# Designing a nanobody against a retrotransposon Copia-like domain

The target is a Retrotransposon Copia-like N-terminal domain-containing protein from Poales.

Target sequence: MAGSSSSASGIASMLTHPVSEKLAKNNHATWKAQVVATMRGARLEGYLTGKATAPAAELDGKDGDKGVKVVNPAYDDWLASDQQVLSFLLASVSKEVLTQIATKTTAVDAWRTIETMFSSQKRARAVNTRLALSTTHKGI

Starting nanobody, numbered sequentially along the chain: EVQLQASGGGLVQAGGSLRLSCAASRSLSRFGNAGWYRQAPGKQRELVASINVNDFEIYPDSVKGRFAISRDNAENTVYLQMNSLKPEDTAVYYCNTKRPSGEDFWGQGTQVTVSS

Predicted structure:
Amino acid sequence: MAGSSSSASGIASMLTHPVSEKLAKNNHATWKAQVVATMRGARLEGYLTGKATAPAAELDGKDGDKGVKVVNPAYDDWLASDQQVLSFLLASVSKEVLTQIATKTTAVDAWRTIETMFSSQKRARAVNTRLALSTTHKGI
Amino acid sequence: EVQLQASGGGLVQAGGSLRLSCAASRSLSRFGNAGWYRQAPGKQRELVASINVNDFEIYPDSVKGRFAISRDNAENTVYLQMNSLKPEDTAVYYCNTKRPSGEDFWGQGTQVTVSS
């Protein structure tokens, strides 16, 4: 993500090109295609895949400065981008899905939770219950 | 790490209002989100409101329209405005913040009791 007008342009694109329908039971493939296309266009897909890894939030101070921690600016940059992708995901899902990802703190964790919820076609629902668990019992 | 101090609980009649405060010892803008949870006796802790660094707010249906979360970054404080309180809102309320790594930080609870 470039630090100047490119970042603002990518954010504006996310805000002006919402998904056509919020994620619900029967539209995951269409929703996913739109989300992935939007993230690629903004060069933010790494936050969905996890390839955009978080740097350390703090660094050790200068050599010999025991116990002193300093702020890592790269973490702040990473957090801003990750949280924008996360906010996009949160705004793009139905209330039913939102309750399942409300406590996720990163875009990749929210994304993985969504993908687990909608992978039931590859696994019988009775067999799949264990892998799709949340703190609430979502039923089948 | 971060210390969270929740305050503002108390006894209130149904229909009344309370405002909870959660003061943090460090900047909340460097955590992924901040939120309020509650736990009534014999029940699991449940999310009441969440706000992230981009001010995206989440509420369960049980409180939506009655509760509002807000953040004051200058004071390092998260608030929960609770209006139209019902006896069902009686619980210990906890504030929380999370790092992107998933690490949770919790404040002490503050009791909210809504009398009928």
């Amino acid at each position: 993500m470039a630090g100047s007008s490119s970042s603002a342009s990518g954010i504006a694109s996310m805000l002006t090109h919402p998904v056509s329908e919020k994620l619900a039971k029967n539209n995951h493939a269409t929703w996913k295609a739109q989300v992935v296309a939007t993230m690629r266009g903004a060069r933010l897909e790494g936050y969905l895949t996890g390839k955009a890894t978080a740097p350390a939030a703090e660094l050790d101070g200068k050599d010999g400065d025991k116990g002193v921690k300093v702020v890592n600016p790269a973490y702040d940059d990473w957090l801003a981008s990750d949280q924008q992708v996360l906010s996009f995901l949160l705004a793009s899902v139905s209330k039913e899905v939102l309750t399942q990802i409300a406590t996720k703190t990163t875009a990749v964790d929210a994304w993985r939770t969504i993908e687990t919820m909608f992978s039931s076609q590859k696994r019988a629902r009775a067999v799949n219950t264990r892998l799709a668990l949340s703190t609430t019992h979502k039923g089948i | 790490e971060v210390q969270l101090q929740a305050s503002g609980g108390g006894l209130v009649q149904a229909g009344g209002s309370l405002r909870l405060s959660c003061a943090a010892s460090r900047s909340l803008s460097r955590f992924g989100n901040a939120g309020w949870y509650r736990q009534a006796p014999g029940k699991q802790r449940e999310l009441v409101a969440s706000i992230n660094v981009n001010d995206f707010e989440i509420y369960p249906d049980s409180v939506k329209g009655r509760f509002a979360i807000s953040r004051d970054n200058a004071e390092n404080t998260v608030y929960l405005q609770m209006n139209s309180l019902k006896p069902e809102d009686t619980a210990v309320y906890y504030c929380n913040t999370k790092r992107p790594s998933g690490e949770d930080f919790w404040g002490q609870g503050t009791q909210v009791t809504v009398s009928s």

All structures and binding effects described here are computed, and none has been measured.

## 1. Positions 52 and 54

The first variant makes two substitutions in the binder's CDR2: N to F at position 52 and N to A at position 54. N52 hydrogen-bonds to the target's S87, while N54 rests against the target's Q83 and hydrogen-bonds to its backbone.

The pair is predicted to boost binding, and the variant becomes the incumbent, the design to beat. F52 lies against the target's L86 and L90, and A54 only grazes Q83 and S87. Elsewhere, binder R26 loses a salt bridge to target E58, and binder R30 trades a hydrogen bond with target Y75 for one with N72. Covering two leucines with a ring plausibly outweighs the lost polar contacts, though neither substitution is tested alone.

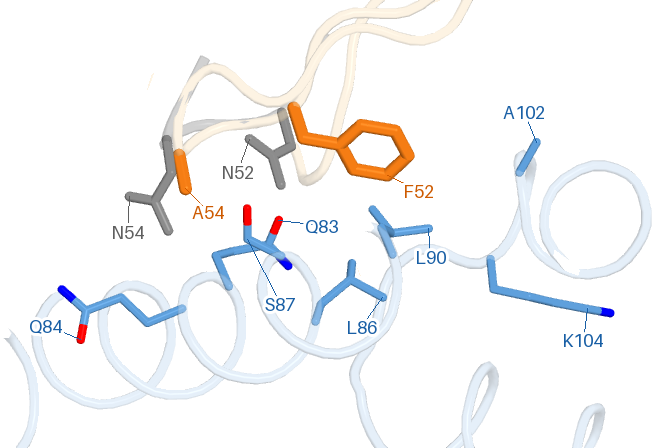
N to F at position 52 and N to A at position 54, near target Q83, L86, S87 and L90, with old side chains gray, new ones orange and target residues blue. These views use one predicted model apiece and draw its polar contacts as dashes; only those that persist from model to model count as bonds in the text.

## 2. Position 100

In CDR3, the substitution is P to F at position 100. The proline's backbone forms a hydrogen bond with the target's T105.

This variant underperforms in silico and is dropped. F100 keeps that bond and reaches target L79, Q83, T105 and T106, but the neighboring binder R99 loses its backbone hydrogen bond to T105. Proline's rigidity may hold the loop in a shape worth more than the added contacts.

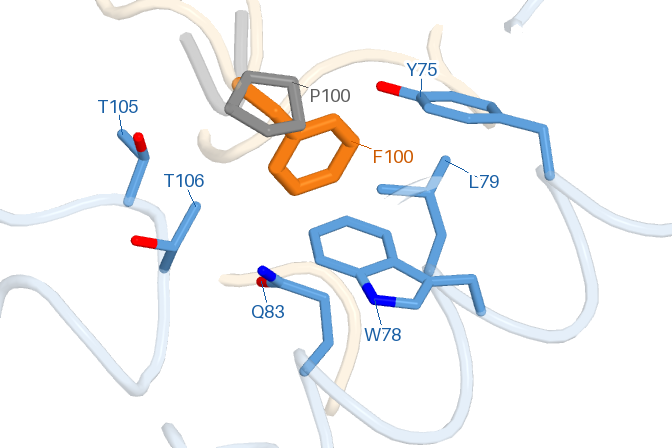
P to F at position 100, near target L79, Q83, T105 and T106.

## 3. Position 33

Next comes N to L at position 33, in CDR1, where the asparagine only brushes the target's A102 and T105.

The substitution is expected to help and joins the incumbent. L33 settles against target T103 and T105, and binder A54 now sits against target Q83. Threonine carries a methyl group as well as a hydroxyl, so leucine probably finds nonpolar surface that asparagine uses poorly.

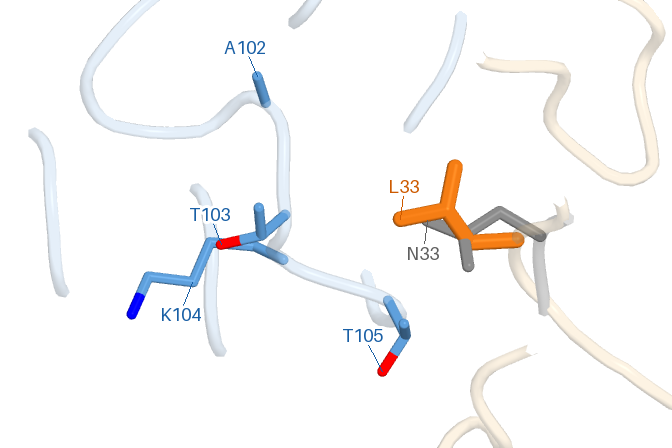
N to L at position 33, beside the target stretch from A102 to T105.

## 4. Positions 30 and 32

This CDR1 variant combines R to K at position 30 with G to M at position 32. R30 hydrogen-bonds to the backbone of target A57 and N72, leans on Y75 and forms a salt bridge with D76. G32 lightly touches target Q83.

The combination is predicted to be severely damaging and is discarded. The complex cannot be modelled with confidence, so there are no new contacts to interpret. Lysine may fail to reproduce arginine's spread of hydrogen bonds, or methionine may be too large for the space; the two effects cannot be separated.

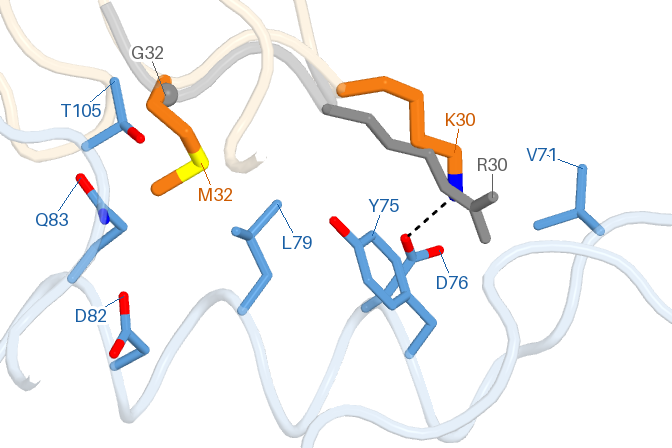
R to K at position 30 and G to M at position 32, with target Y75, D76, Q83 and T105.

## 5. Position 103

Here the change is E to Q at position 103, a CDR3 residue with no consistent contact with the target.

The substitution is predicted to be tolerated, with essentially no change, and the incumbent stays. The glutamine also finds no lasting partner, which likely explains why removing the charge matters so little.

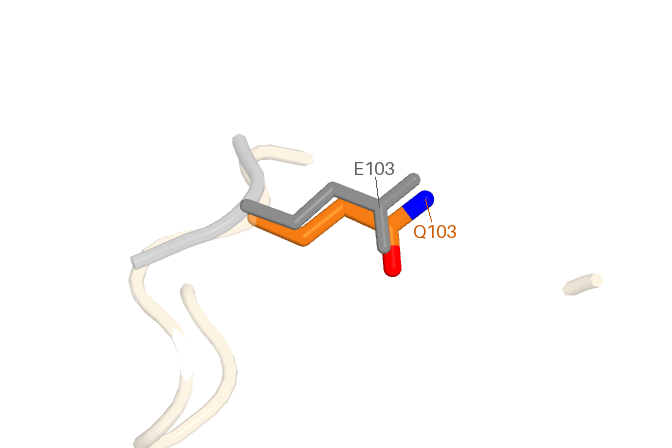
E to Q at position 103, with no target residue near enough to draw.

## 6. Positions 53 and 56

Two CDR2 substitutions come together: V to Q at position 53 and F to M at position 56. V53 touches the target's Q83, and F56 covers the target's L90 and A91.

Together they are expected to hurt, so neither is kept. Q53 still meets Q83, but M56 reaches only L90. A flexible methionine may cover this helix surface less well than a flat ring, although the added polarity at position 53 could also contribute.

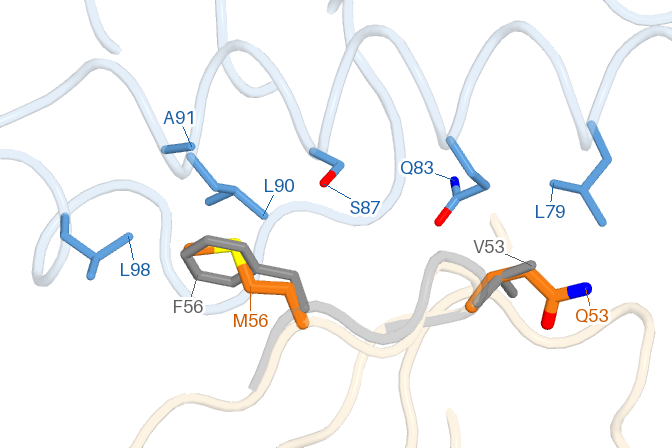
F to M at position 56 and V to Q at position 53, facing target Q83, L90 and A91.

## 7. Positions 56 and 57

This variant pairs F to V at position 56 with E to T at position 57. Binder F56 spans target L90 and A91, whereas E57 has no stable partner on the target.

The pair is predicted to diminish binding and is set aside. V56 contacts only L90, and T57 remains unengaged. Binder R30 regains its backbone hydrogen bond to target Y75, while A54 slips off target Q83. The shrunken side chain at position 56 is the likelier cause.

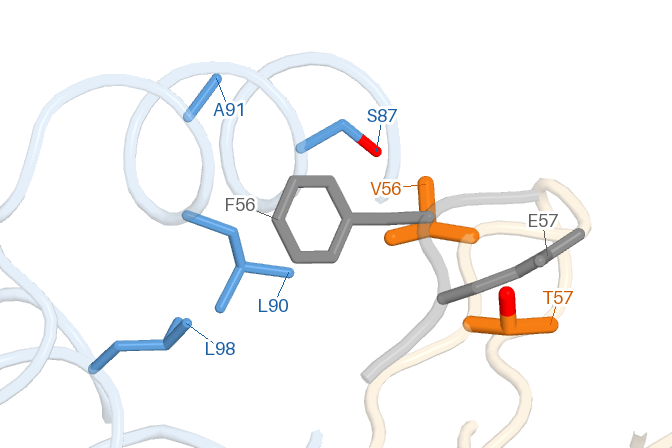
F to V at position 56 and E to T at position 57, near target S87, L90, A91 and L98.

## 8. Position 56

A single substitution, F to L at position 56, replaces the ring lying over the target's L90 and A91.

In silico, the variant underperforms by a wide margin, and the incumbent stands. L56 holds on to L90 but loses A91. Since leucine is also hydrophobic, the site appears to depend on the ring's size and shape.

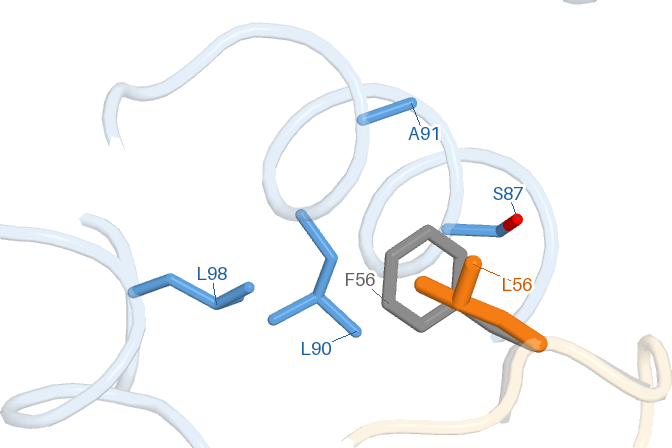
F to L at position 56, opposite target S87, L90, A91 and L98.

## 9. Position 56

Now F to V at position 56 is made alone, again exchanging the side chain that meets target L90 and A91.

It is predicted to be strongly damaging, and F56 stays. V56 touches target S87 and L90 but, like methionine and leucine, misses A91. Valine alone is thus enough to explain the decline in variant 7, where T57 may have softened it in a way the contacts do not clearly explain.

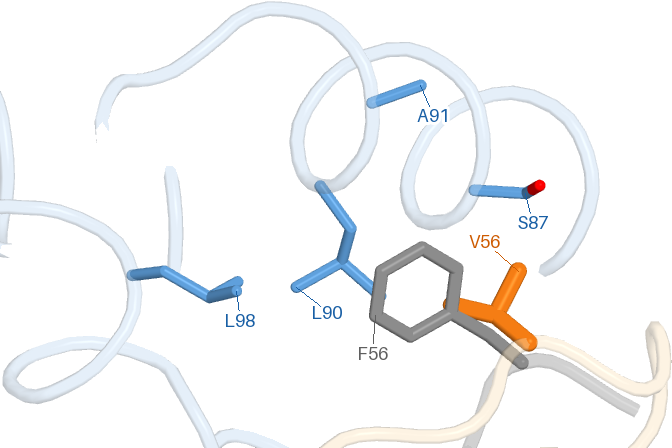
F to V at position 56, with target S87, L90, A91 and L98.

## 10. Positions 26 and 33

In CDR1, R to K at position 26 accompanies L to F at position 33. R26 has no persistent target contact in the incumbent, and L33 rests on target T103 and T105.

The variant performs about as well as the incumbent in silico and does not replace it. K26 is also unengaged, F33 contacts only T103, and binder A54 leaves target Q83. The threonine surface seems to accept another hydrophobic side chain without rewarding extra bulk.

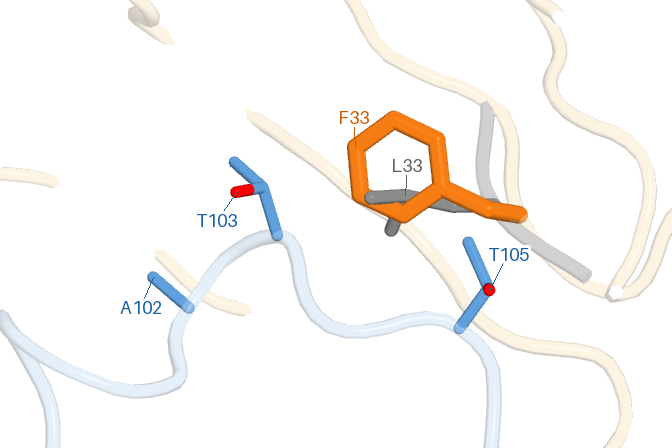
L to F at position 33, beside target A102, T103 and T105.

## 11. Positions 52 and 56

The substitutions are F to Y at position 52 and F to L at position 56. Binder F52 sits on target L86 and L90, and F56 on L90 and A91.

The combination is expected to hurt and is not carried forward. Y52 keeps both leucine contacts and adds hydrogen bonds to the backbone of target A102 and K104, while L56 again loses A91. The decline is milder than with L56 alone, so tyrosine may partly compensate, but it is never tested beside F56.

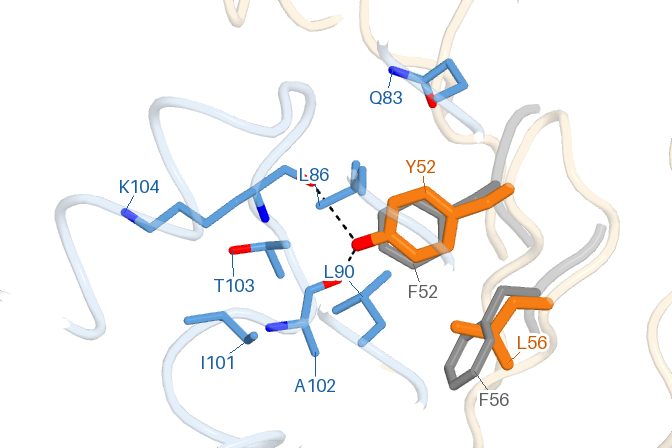
F to Y at position 52 and F to L at position 56, near target L86, L90, A102 and K104.

## 12. Positions 30 and 53

This variant has R to Y at position 30 and V to Y at position 53. Binder R30 engages target A57, N72, Y75 and D76, and V53 touches Q83.

Predicted binding is roughly unchanged, and the incumbent remains. Y30 gives up arginine's polar network and merely skims A57 and Y75, while Y53 spreads across target L79, A80 and Q83. Binder R26 recovers its salt bridge to target E58, F56 reaches target L98, and A54 loses Q83. Gains around position 53 may cancel losses at position 30.

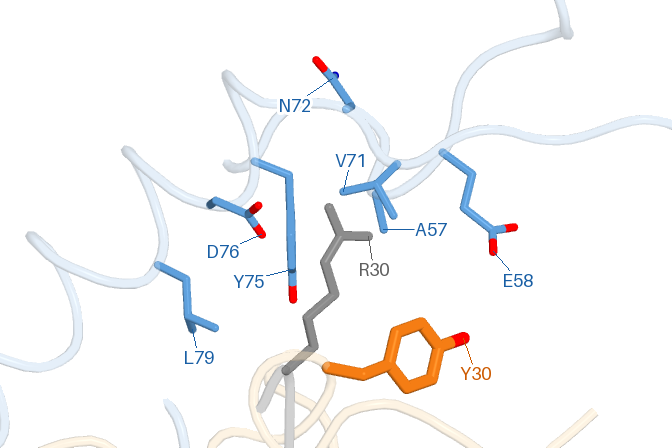
R to Y at position 30, among target A57, N72, Y75 and D76.

## 13. Position 52

The substitution F to L at position 52 exchanges the ring resting on the target's L86 and L90.

Binding is predicted to diminish, so F52 is retained. L52 touches the same two leucines, but binder R99 loses its backbone hydrogen bond to target T105. The local contacts do not explain the result; perhaps the smaller side chain fills the space less completely.

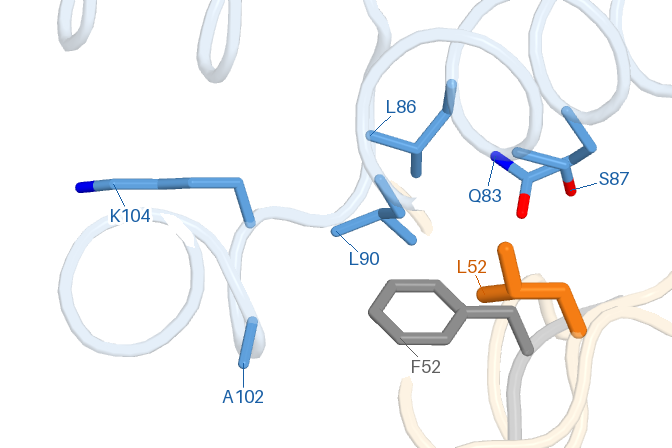
F to L at position 52, facing target L86, S87 and L90.

## 14. Position 53

Here the substitution is V to L at position 53, where the binder's valine contacts only target Q83.

This variant outperforms the incumbent in silico and takes its place. L53 reaches target L79 as well as Q83. Binder R30 also gains L79, and F56 extends to target L98. The longer side chain probably buries more nonpolar helix surface, as tyrosine may do in variant 12.

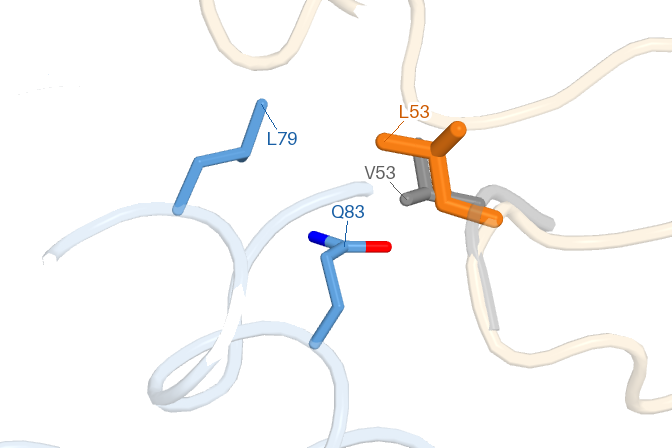
V to L at position 53, against target L79 and Q83.

## 15. Position 32

In CDR1, the change is G to A at position 32. The glycine makes only glancing contact with the target's Q83.

The substitution is predicted to be advantageous and is kept. A32 meets target T105, and binder P100 gains contact with target L79. A methyl group may fill a small gap and stiffen the loop. A gap that small could also account for the poor showing of the methionine-containing variant 4.

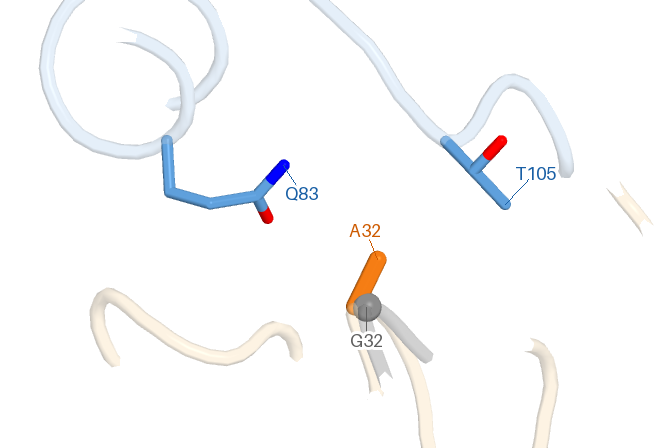
G to A at position 32, near target Q83 and T105.

## What the predictions favor

The best design carries A32, L33, F52, L53 and A54. Its interface is modelled with confidence, and it far outperforms the starting nanobody in silico.

Final sequence: EVQLQASGGGLVQAGGSLRLSCAASRSLSRFALAGWYRQAPGKQRELVASIFLADFEIYPDSVKGRFAISRDNAENTVYLQMNSLKPEDTAVYYCNTKRPSGEDFWGQGTQVTVSS

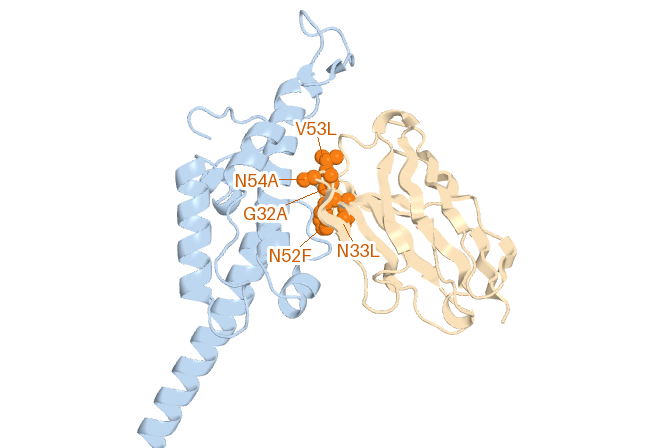
The whole final complex, with the target pale blue, the binder pale orange and the side chains that differ from the start as orange spheres.

The predictions favor hydrophobic coverage of the target's helical surface, with side chains sized to each site. Phenylalanine suits binder position 56, over target L90, A91 and L98, and position 52, over L86 and L90. Leucine at 53 covers L79 and Q83, with alanine at 54 alongside. Against the target's T103 and T105, the favored residues are leucine at binder position 33, alanine at 32 and proline at 100.

Polar contacts complete the modelled interface. Binder R30 bonds to target A57, N72 and D76, although its loss can apparently be offset. Binder D61 pairs with target K95 but is never varied, nor are I58, against L98 and A102, and K98, against T105.

The predictions argue against smaller aliphatic side chains at 52 and especially 56, against phenylalanine at 100, and against combining lysine at 30 with methionine at 32. Conservative changes at positions that do not touch the target, such as binder 103, are expected to offer little.